The target is a DUF2141 domain-containing protein from Glaciecola punicea.

Target sequence: MKLLNTLLTVTLLSTALCVSAKTSQLNVTFKHIEKNEGNLMVALYNSKANYKGEGSPVQYASVPASAQKVSYTFKDLEKGTYAIKLFHDVNNNGKMDTNMFGIPQEGYGFSNNVGKFGEPDFIDAAFAVDGISAIEIIVR

Starting minibinder: DEEVAEFIRRIADDPDRNRNPDLREYLREMLREGADEESRREVEEILERFREFLRWARNWGNQ

All structures and outcomes here are computed predictions about the interface, not measurements.

Problem: What does D16->V/E52->R/R58->Q do to the starting binder? D16 grazes target Q105, E52 pairs with target K52 but sits near the like-charged E119, and R58 has no steady partner.

Solution: It is predicted to be harmless, and the starting design remains the running best. R52 rests against target E119, so relieving repulsion may offset the lost salt bridge.

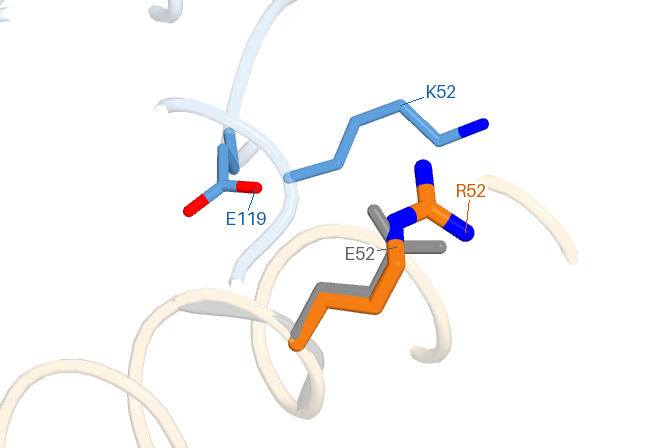
E52->R beside target K52 and E119, with the old side chain gray, the new one orange and target residues blue. The close-ups each come from a single predicted structure, whose polar contacts are dashed; the text goes by what most predictions agree on, which may be fewer bonds.

Problem: What about D16->V/E52->R/W60->G? The binder's W60, in a loop, lies against target M41, Y60 and F87.

Solution: This mutant comes out ahead in the prediction and becomes the running best. The pose shifts, and the backbones of G60 and R17 hydrogen-bond to target Y60 and I103, respectively. Removing the bulky ring may let the binder settle differently.

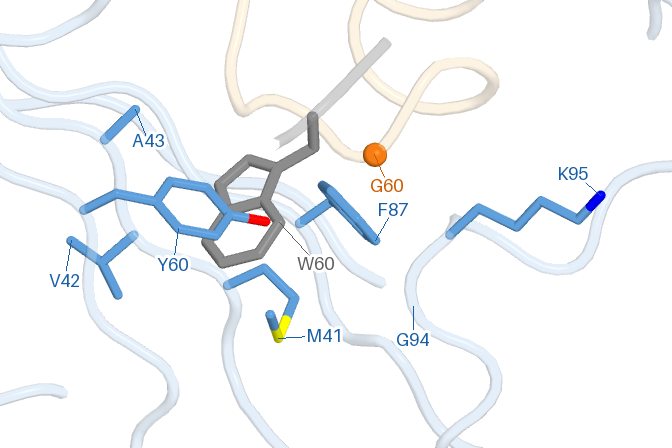
W60->G near target M41, Y60, F87 and G94.

Problem: How does N20->L/Y26->D/R58->Q fare? N20 hydrogen-bonds to target P104 and Y108, Y26 leans on target F117, and R58 makes only glancing contacts.

Solution: It is strongly disfavored by the calculation. L20 meets target I103, but D26 loses touch with the target. Stripping aromatic cover from target F117 is one plausible cost.

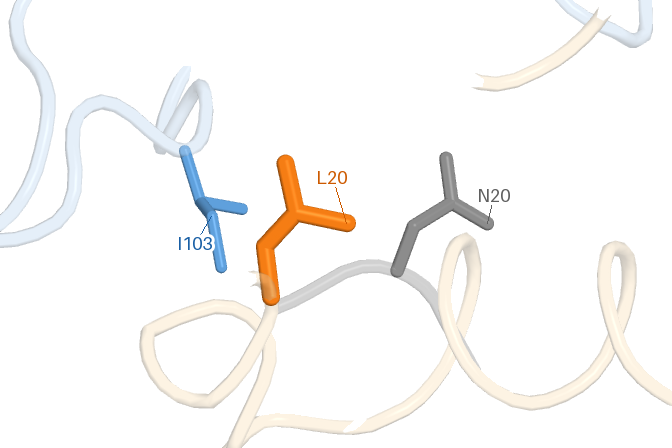
N20->L beside target I103, with the old binder overlaid on the new pose.

Problem: What follows from N20->H/F50->Y/R58->Q? F50, on the binder's fourth helix, nestles among target I103, P104, Y108, F117 and G118.

Solution: The mutant underperforms in silico. Y50 adds hydrogen bonds to target Y108 and K116, while H20 loses the bond to Y108. The new bonds may not repay burying a hydroxyl in an oily pocket.

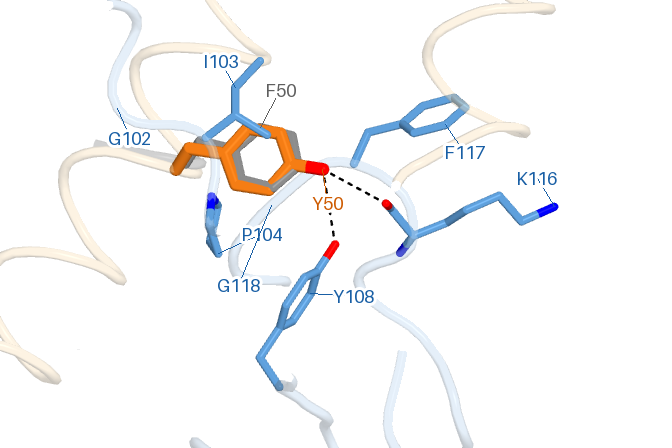
F50->Y among target I103, Y108, K116 and F117.

Problem: What happens with R19->P/N20->S/R49->Y/F50->S? Besides the N20 and F50 contacts, this involves R19's backbone bond to target I103 and R49's salt bridge to target D121.

Solution: It falls far behind in the prediction, and no reliable binding arrangement emerges. Proline cannot donate a backbone hydrogen bond and serine is much smaller than phenylalanine, but the cause remains a guess.

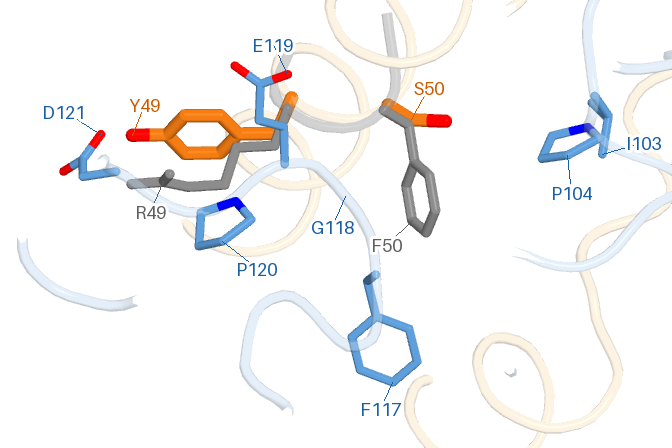
F50->S/R49->Y with target I103, F117, E119 and D121.

Problem: Where does L23->Q/F50->Y/N62->H land? L23 joins F50 against target I103 and F117, while N62 touches target Y60.

Solution: It is predicted to be very harmful. Q23 loses target I103, Y50 loses target Y108, and H62 keeps its partner. Added polarity probably suits this hydrophobic patch poorly.

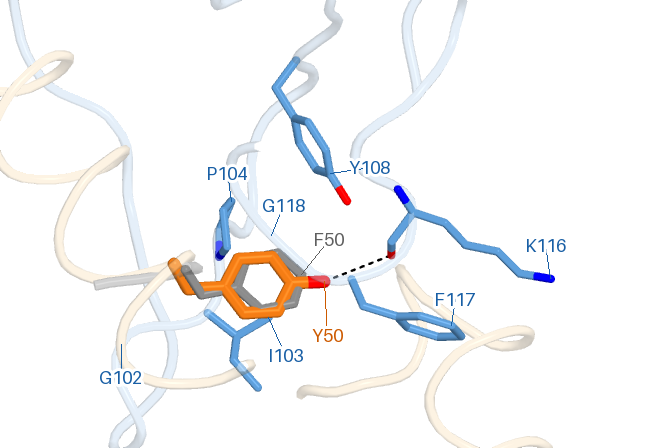
F50->Y near target I103, P104, Y108 and F117.

Problem: And L23->E/F50->V/R52->N? L23 and F50 share target I103 and F117, and R52 skims target E119.

Solution: The calculation heavily disfavors it. The pose shifts, and E23 forms a salt bridge with target K116, but V50 hardly reaches the pocket. A charge pair apparently cannot replace the lost packing.

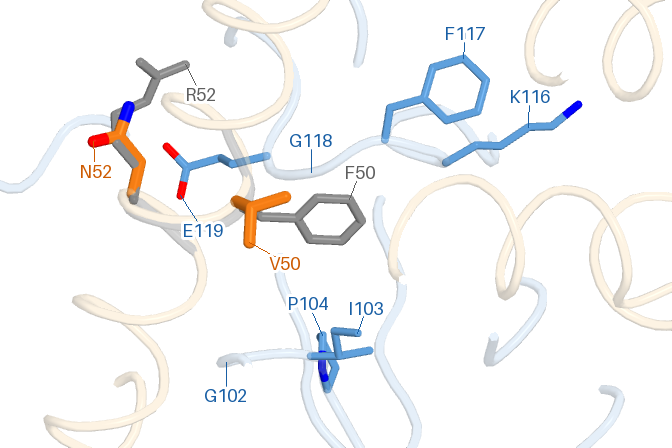
F50->V/R52->N with target I103, F117 and E119.

Problem: What is the effect of R19->E/D22->E/R49->K? R19 bonds to target I103, D22 touches target K116 and F117, and R49 engages target G118, E119 and D121.

Solution: It is predicted to diminish binding. E22 gains a salt bridge to target R140, but E19 disengages and K49 misses target D121. Lysine may lack the reach that arginine has here.

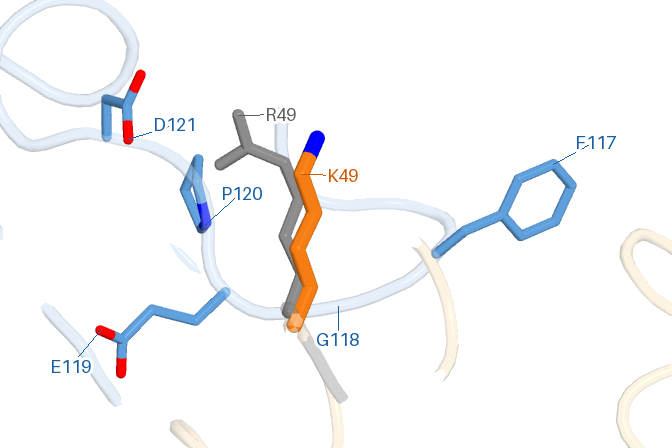
R49->K beside target G118, E119 and D121.

Problem: How does R17->L/N20->L/R28->E/L54->A compare? R17 bonds to target I103, N20 to target P104 and Y108, and L54 touches target P104. R28 has no steady partner.

Solution: It outperforms in silico and becomes the running best. L20 lies against target Y108, while I11 and D14 engage target F101 and N99, respectively. A better overall fit seems likely, though no single substitution can take the credit: L20 also appears in an earlier, strongly disfavored mutant.

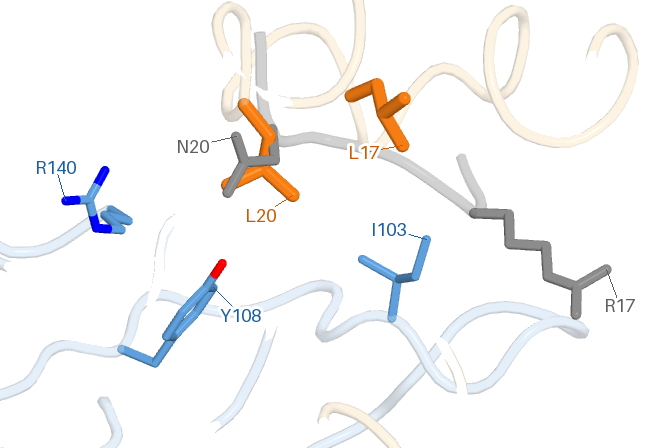
N20->L/R17->L near target I103, Y108 and R140, with the old binder overlaid on the new pose.

Problem: What comes of L17->F/L20->F/L23->T? L17 brushes target I103, L20 contacts target Y108, and L23 contacts target F117.

Solution: This mutant comes out far behind in the prediction. Both new rings find partners and T23 bonds to target K116, but F50 loses target Y108. The extra bulk may disturb the central packing.

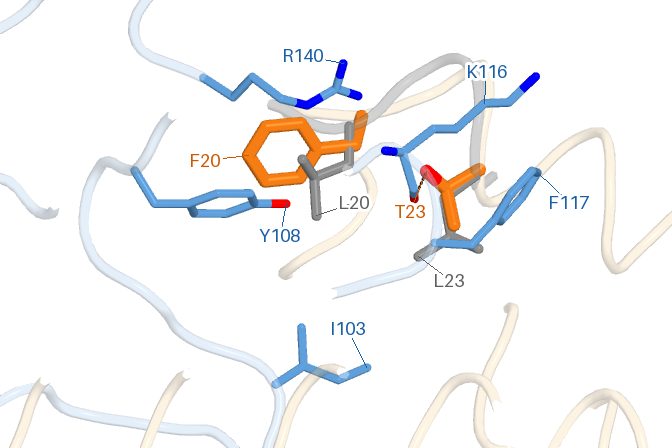
L23->T/L20->F with target Y108, K116, F117 and R140.

Problem: What does V16->D/L20->N/R58->Q/G60->W do? V16 touches target I103 and Q105, L20 meets target Y108, R58 grazes target G94 and K95, and G60's backbone bonds to target Y60 and G94.

Solution: It is disfavored by the calculation. The restored starting residues all make contacts, with W60 back against target M41 and F87. These may be worth less than glycine's backbone bonds and the nonpolar contacts of V16 and L20.

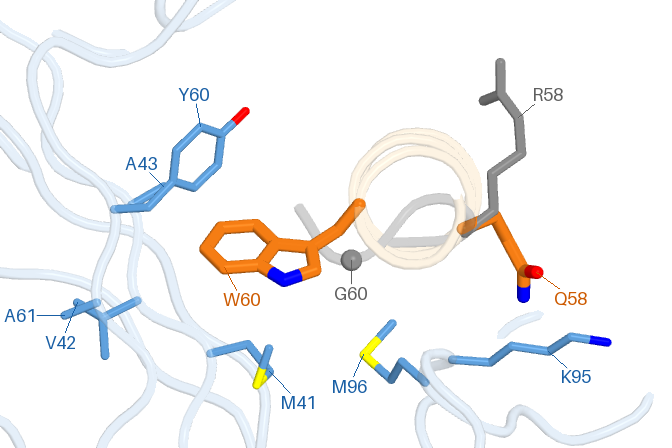
G60->W/R58->Q near target M41, Y60, K95 and M96.

Problem: How about R19->K/L23->F/F50->A/F53->M? R19 now bonds to the target backbone at P104, E106 and R140. L23 and F50 flank target F117, and F53 contacts target M96, P104, Y108, F110 and E119.

Solution: Predicted binding diminishes sharply. K19 loses those bonds and approaches the like-charged target K35, while A50 only skims its pocket. F23 and M53 stay in contact, but probably cannot compensate.

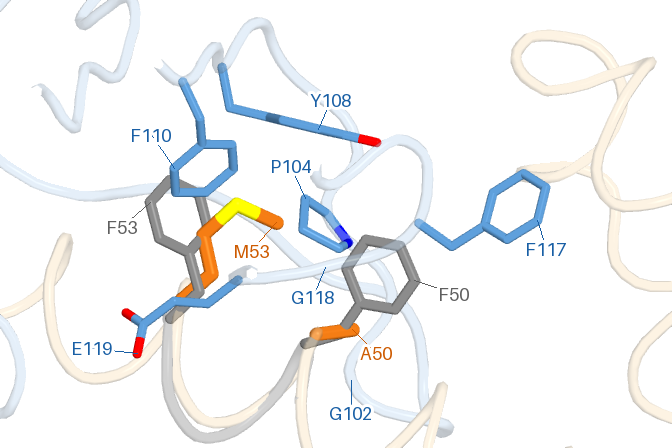
F53->M/F50->A among target P104, Y108, F110 and F117.

Problem: Where does N18->D/E29->R/R58->Q leave things? N18 and E29 have no steady partners, and R58 grazes target G94 and K95.

Solution: It comes out about level in the prediction, so the running best stands. Q58 bonds to the backbone of target M96, but these positions seem too peripheral to matter much.

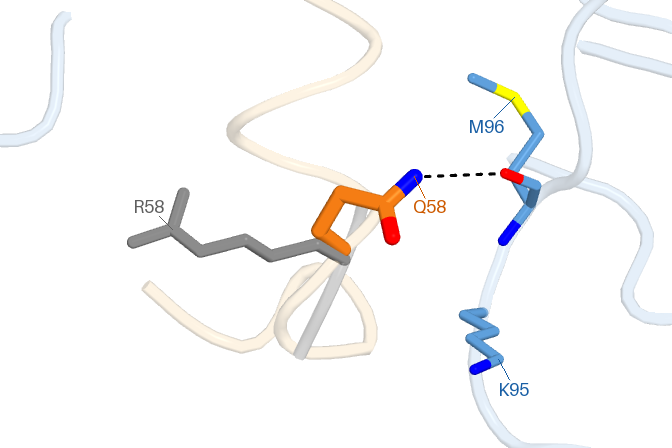
R58->Q beside target K95 and M96.

Problem: What happens with R51->Q/F53->M/A57->M/N59->F? R51 bonds to target F101, F53 and A57 share target M96, and N59 brushes target G94.

Solution: It underperforms badly in silico. Q51 loses its hydrogen bond, M53 loses target M96, and the binder's tail releases target Y45 and Y60. M57 keeps alanine's partners, though its bulk may crowd them.

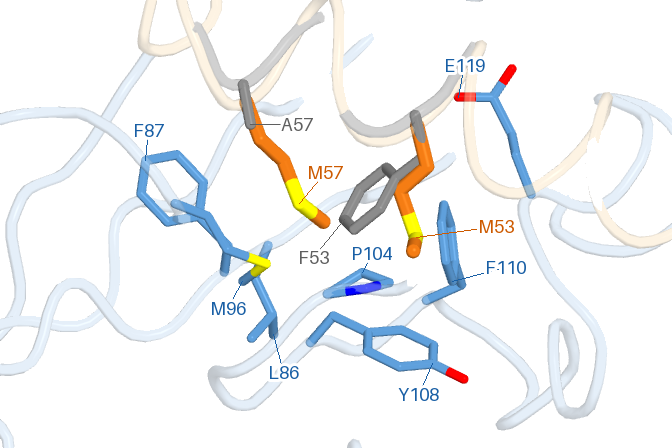
F53->M/A57->M with target F87, M96, Y108 and F110.

Problem: How does R19->K/R51->D/Q63->E fare? Both arginines bond to the target's backbone, and Q63's own backbone bonds to target Y45.

Solution: It is predicted to be harmful. E63 keeps its bond, but K19 bonds only to target Q105 and D51 disengages. Arginine's broad hydrogen-bonding head likely suits these backbone carbonyls better.

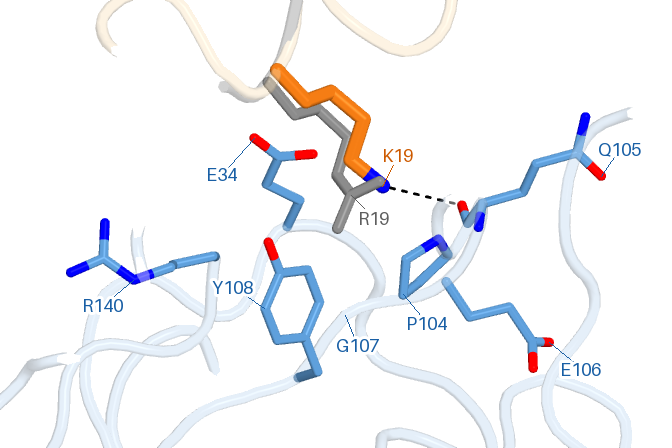
R19->K near target P104, Q105, E106 and R140.

Problem: What about D14->N/L47->I/F50->W/A54->G? D14 bonds to target N99, L47 contacts target F101 and I103, F50 occupies its pocket, and A54 skims target M96 and T98.

Solution: The prediction puts it far behind. W50 keeps the same neighbors, but N14 and I47 lose most of their contact. Those losses, a tight fit for tryptophan or a helix loosened by glycine could each contribute.

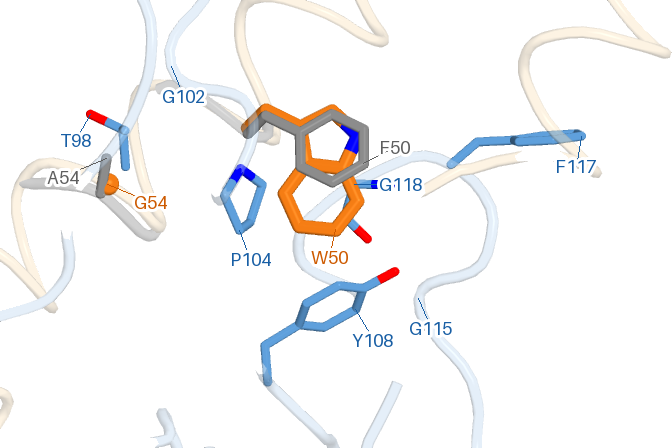
F50->W/A54->G with target T98, P104, Y108 and F117.

Problem: What follows from L17->I/F50->M/G61->N? L17 brushes target I103, F50's partners include target Y108, and G61 lightly contacts the area around target F87.

Solution: The calculation disfavors it. M50 misses target Y108, and although N61 meets target F87 and G94, the tail loses target Y45 and Y60. Methionine may be an incomplete substitute for a flat ring.

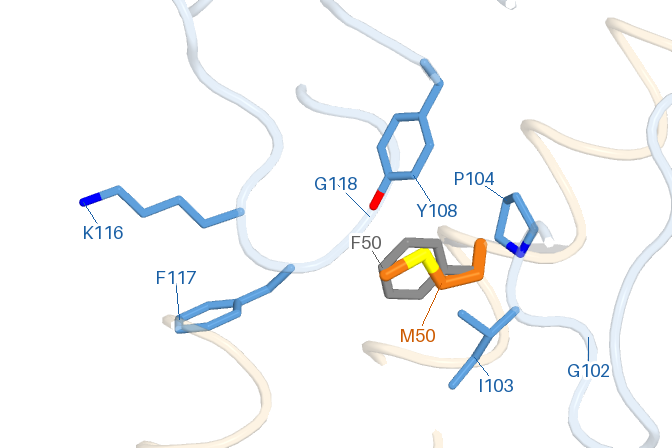
F50->M among target I103, P104, Y108 and F117.

Problem: What does I11->T/L47->R/F53->Y do? I11 and L47 share target F101, L47 also touches target I103, and F53 sits among target M96, Y108 and F110.

Solution: It is predicted to diminish binding greatly. R47 and Y53 gain bonds to the target backbone at F101 and L86, respectively, but R47 loses target I103. Polar groups again appear costly on a nonpolar surface.

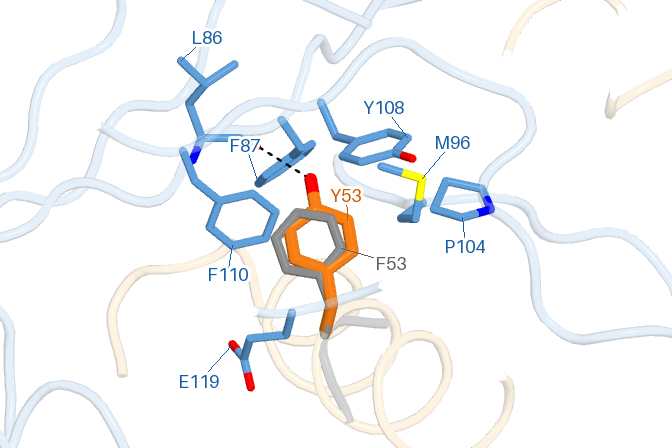
F53->Y near target L86, M96, Y108 and F110.

The overall best design carries D16->V/R17->L/N20->L/R28->E/E52->R/L54->A/W60->G. It comes out far ahead of the start in the prediction, with a confidently modelled interface.

Final sequence: DEEVAEFIRRIADDPVLNRLPDLREYLEEMLREGADEESRREVEEILERFRRFARWARNGGNQ

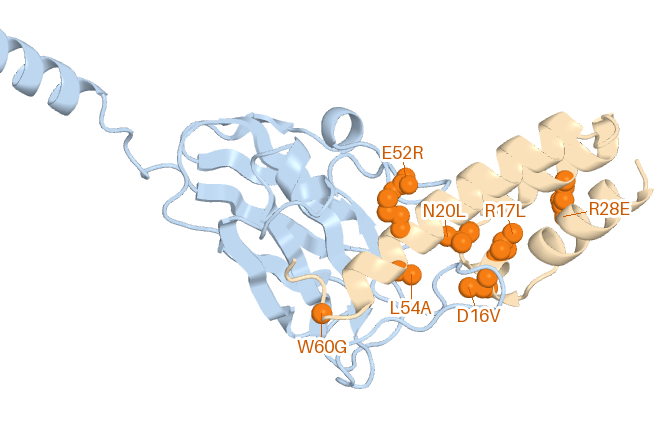
The final complex, with the target pale blue, the binder pale orange and side chains that differ from the start as orange spheres.

So what does this target want? Substitutions always come in groups here, so the lessons are inferences. The predictions favor a hydrophobic face on the binder's fourth helix: F50 among target I103, Y108 and F117, F53 against target M96 and F110, and L47 against target F101. W56, never varied, and the small A57 cover target F87. Binder V16, L20, L23 and Y26 extend this nonpolar surface.

Around that core, the predictions favor arginine at binder positions 19 and 51 for bonds to the target backbone, arginine at 49 for the salt bridge to target D121, and glycine at 60 for a tail that bonds through its backbone. They disfavor mutants that resize F50, shorten those arginines or put polar groups into the hydrophobic core, even when new hydrogen bonds appear.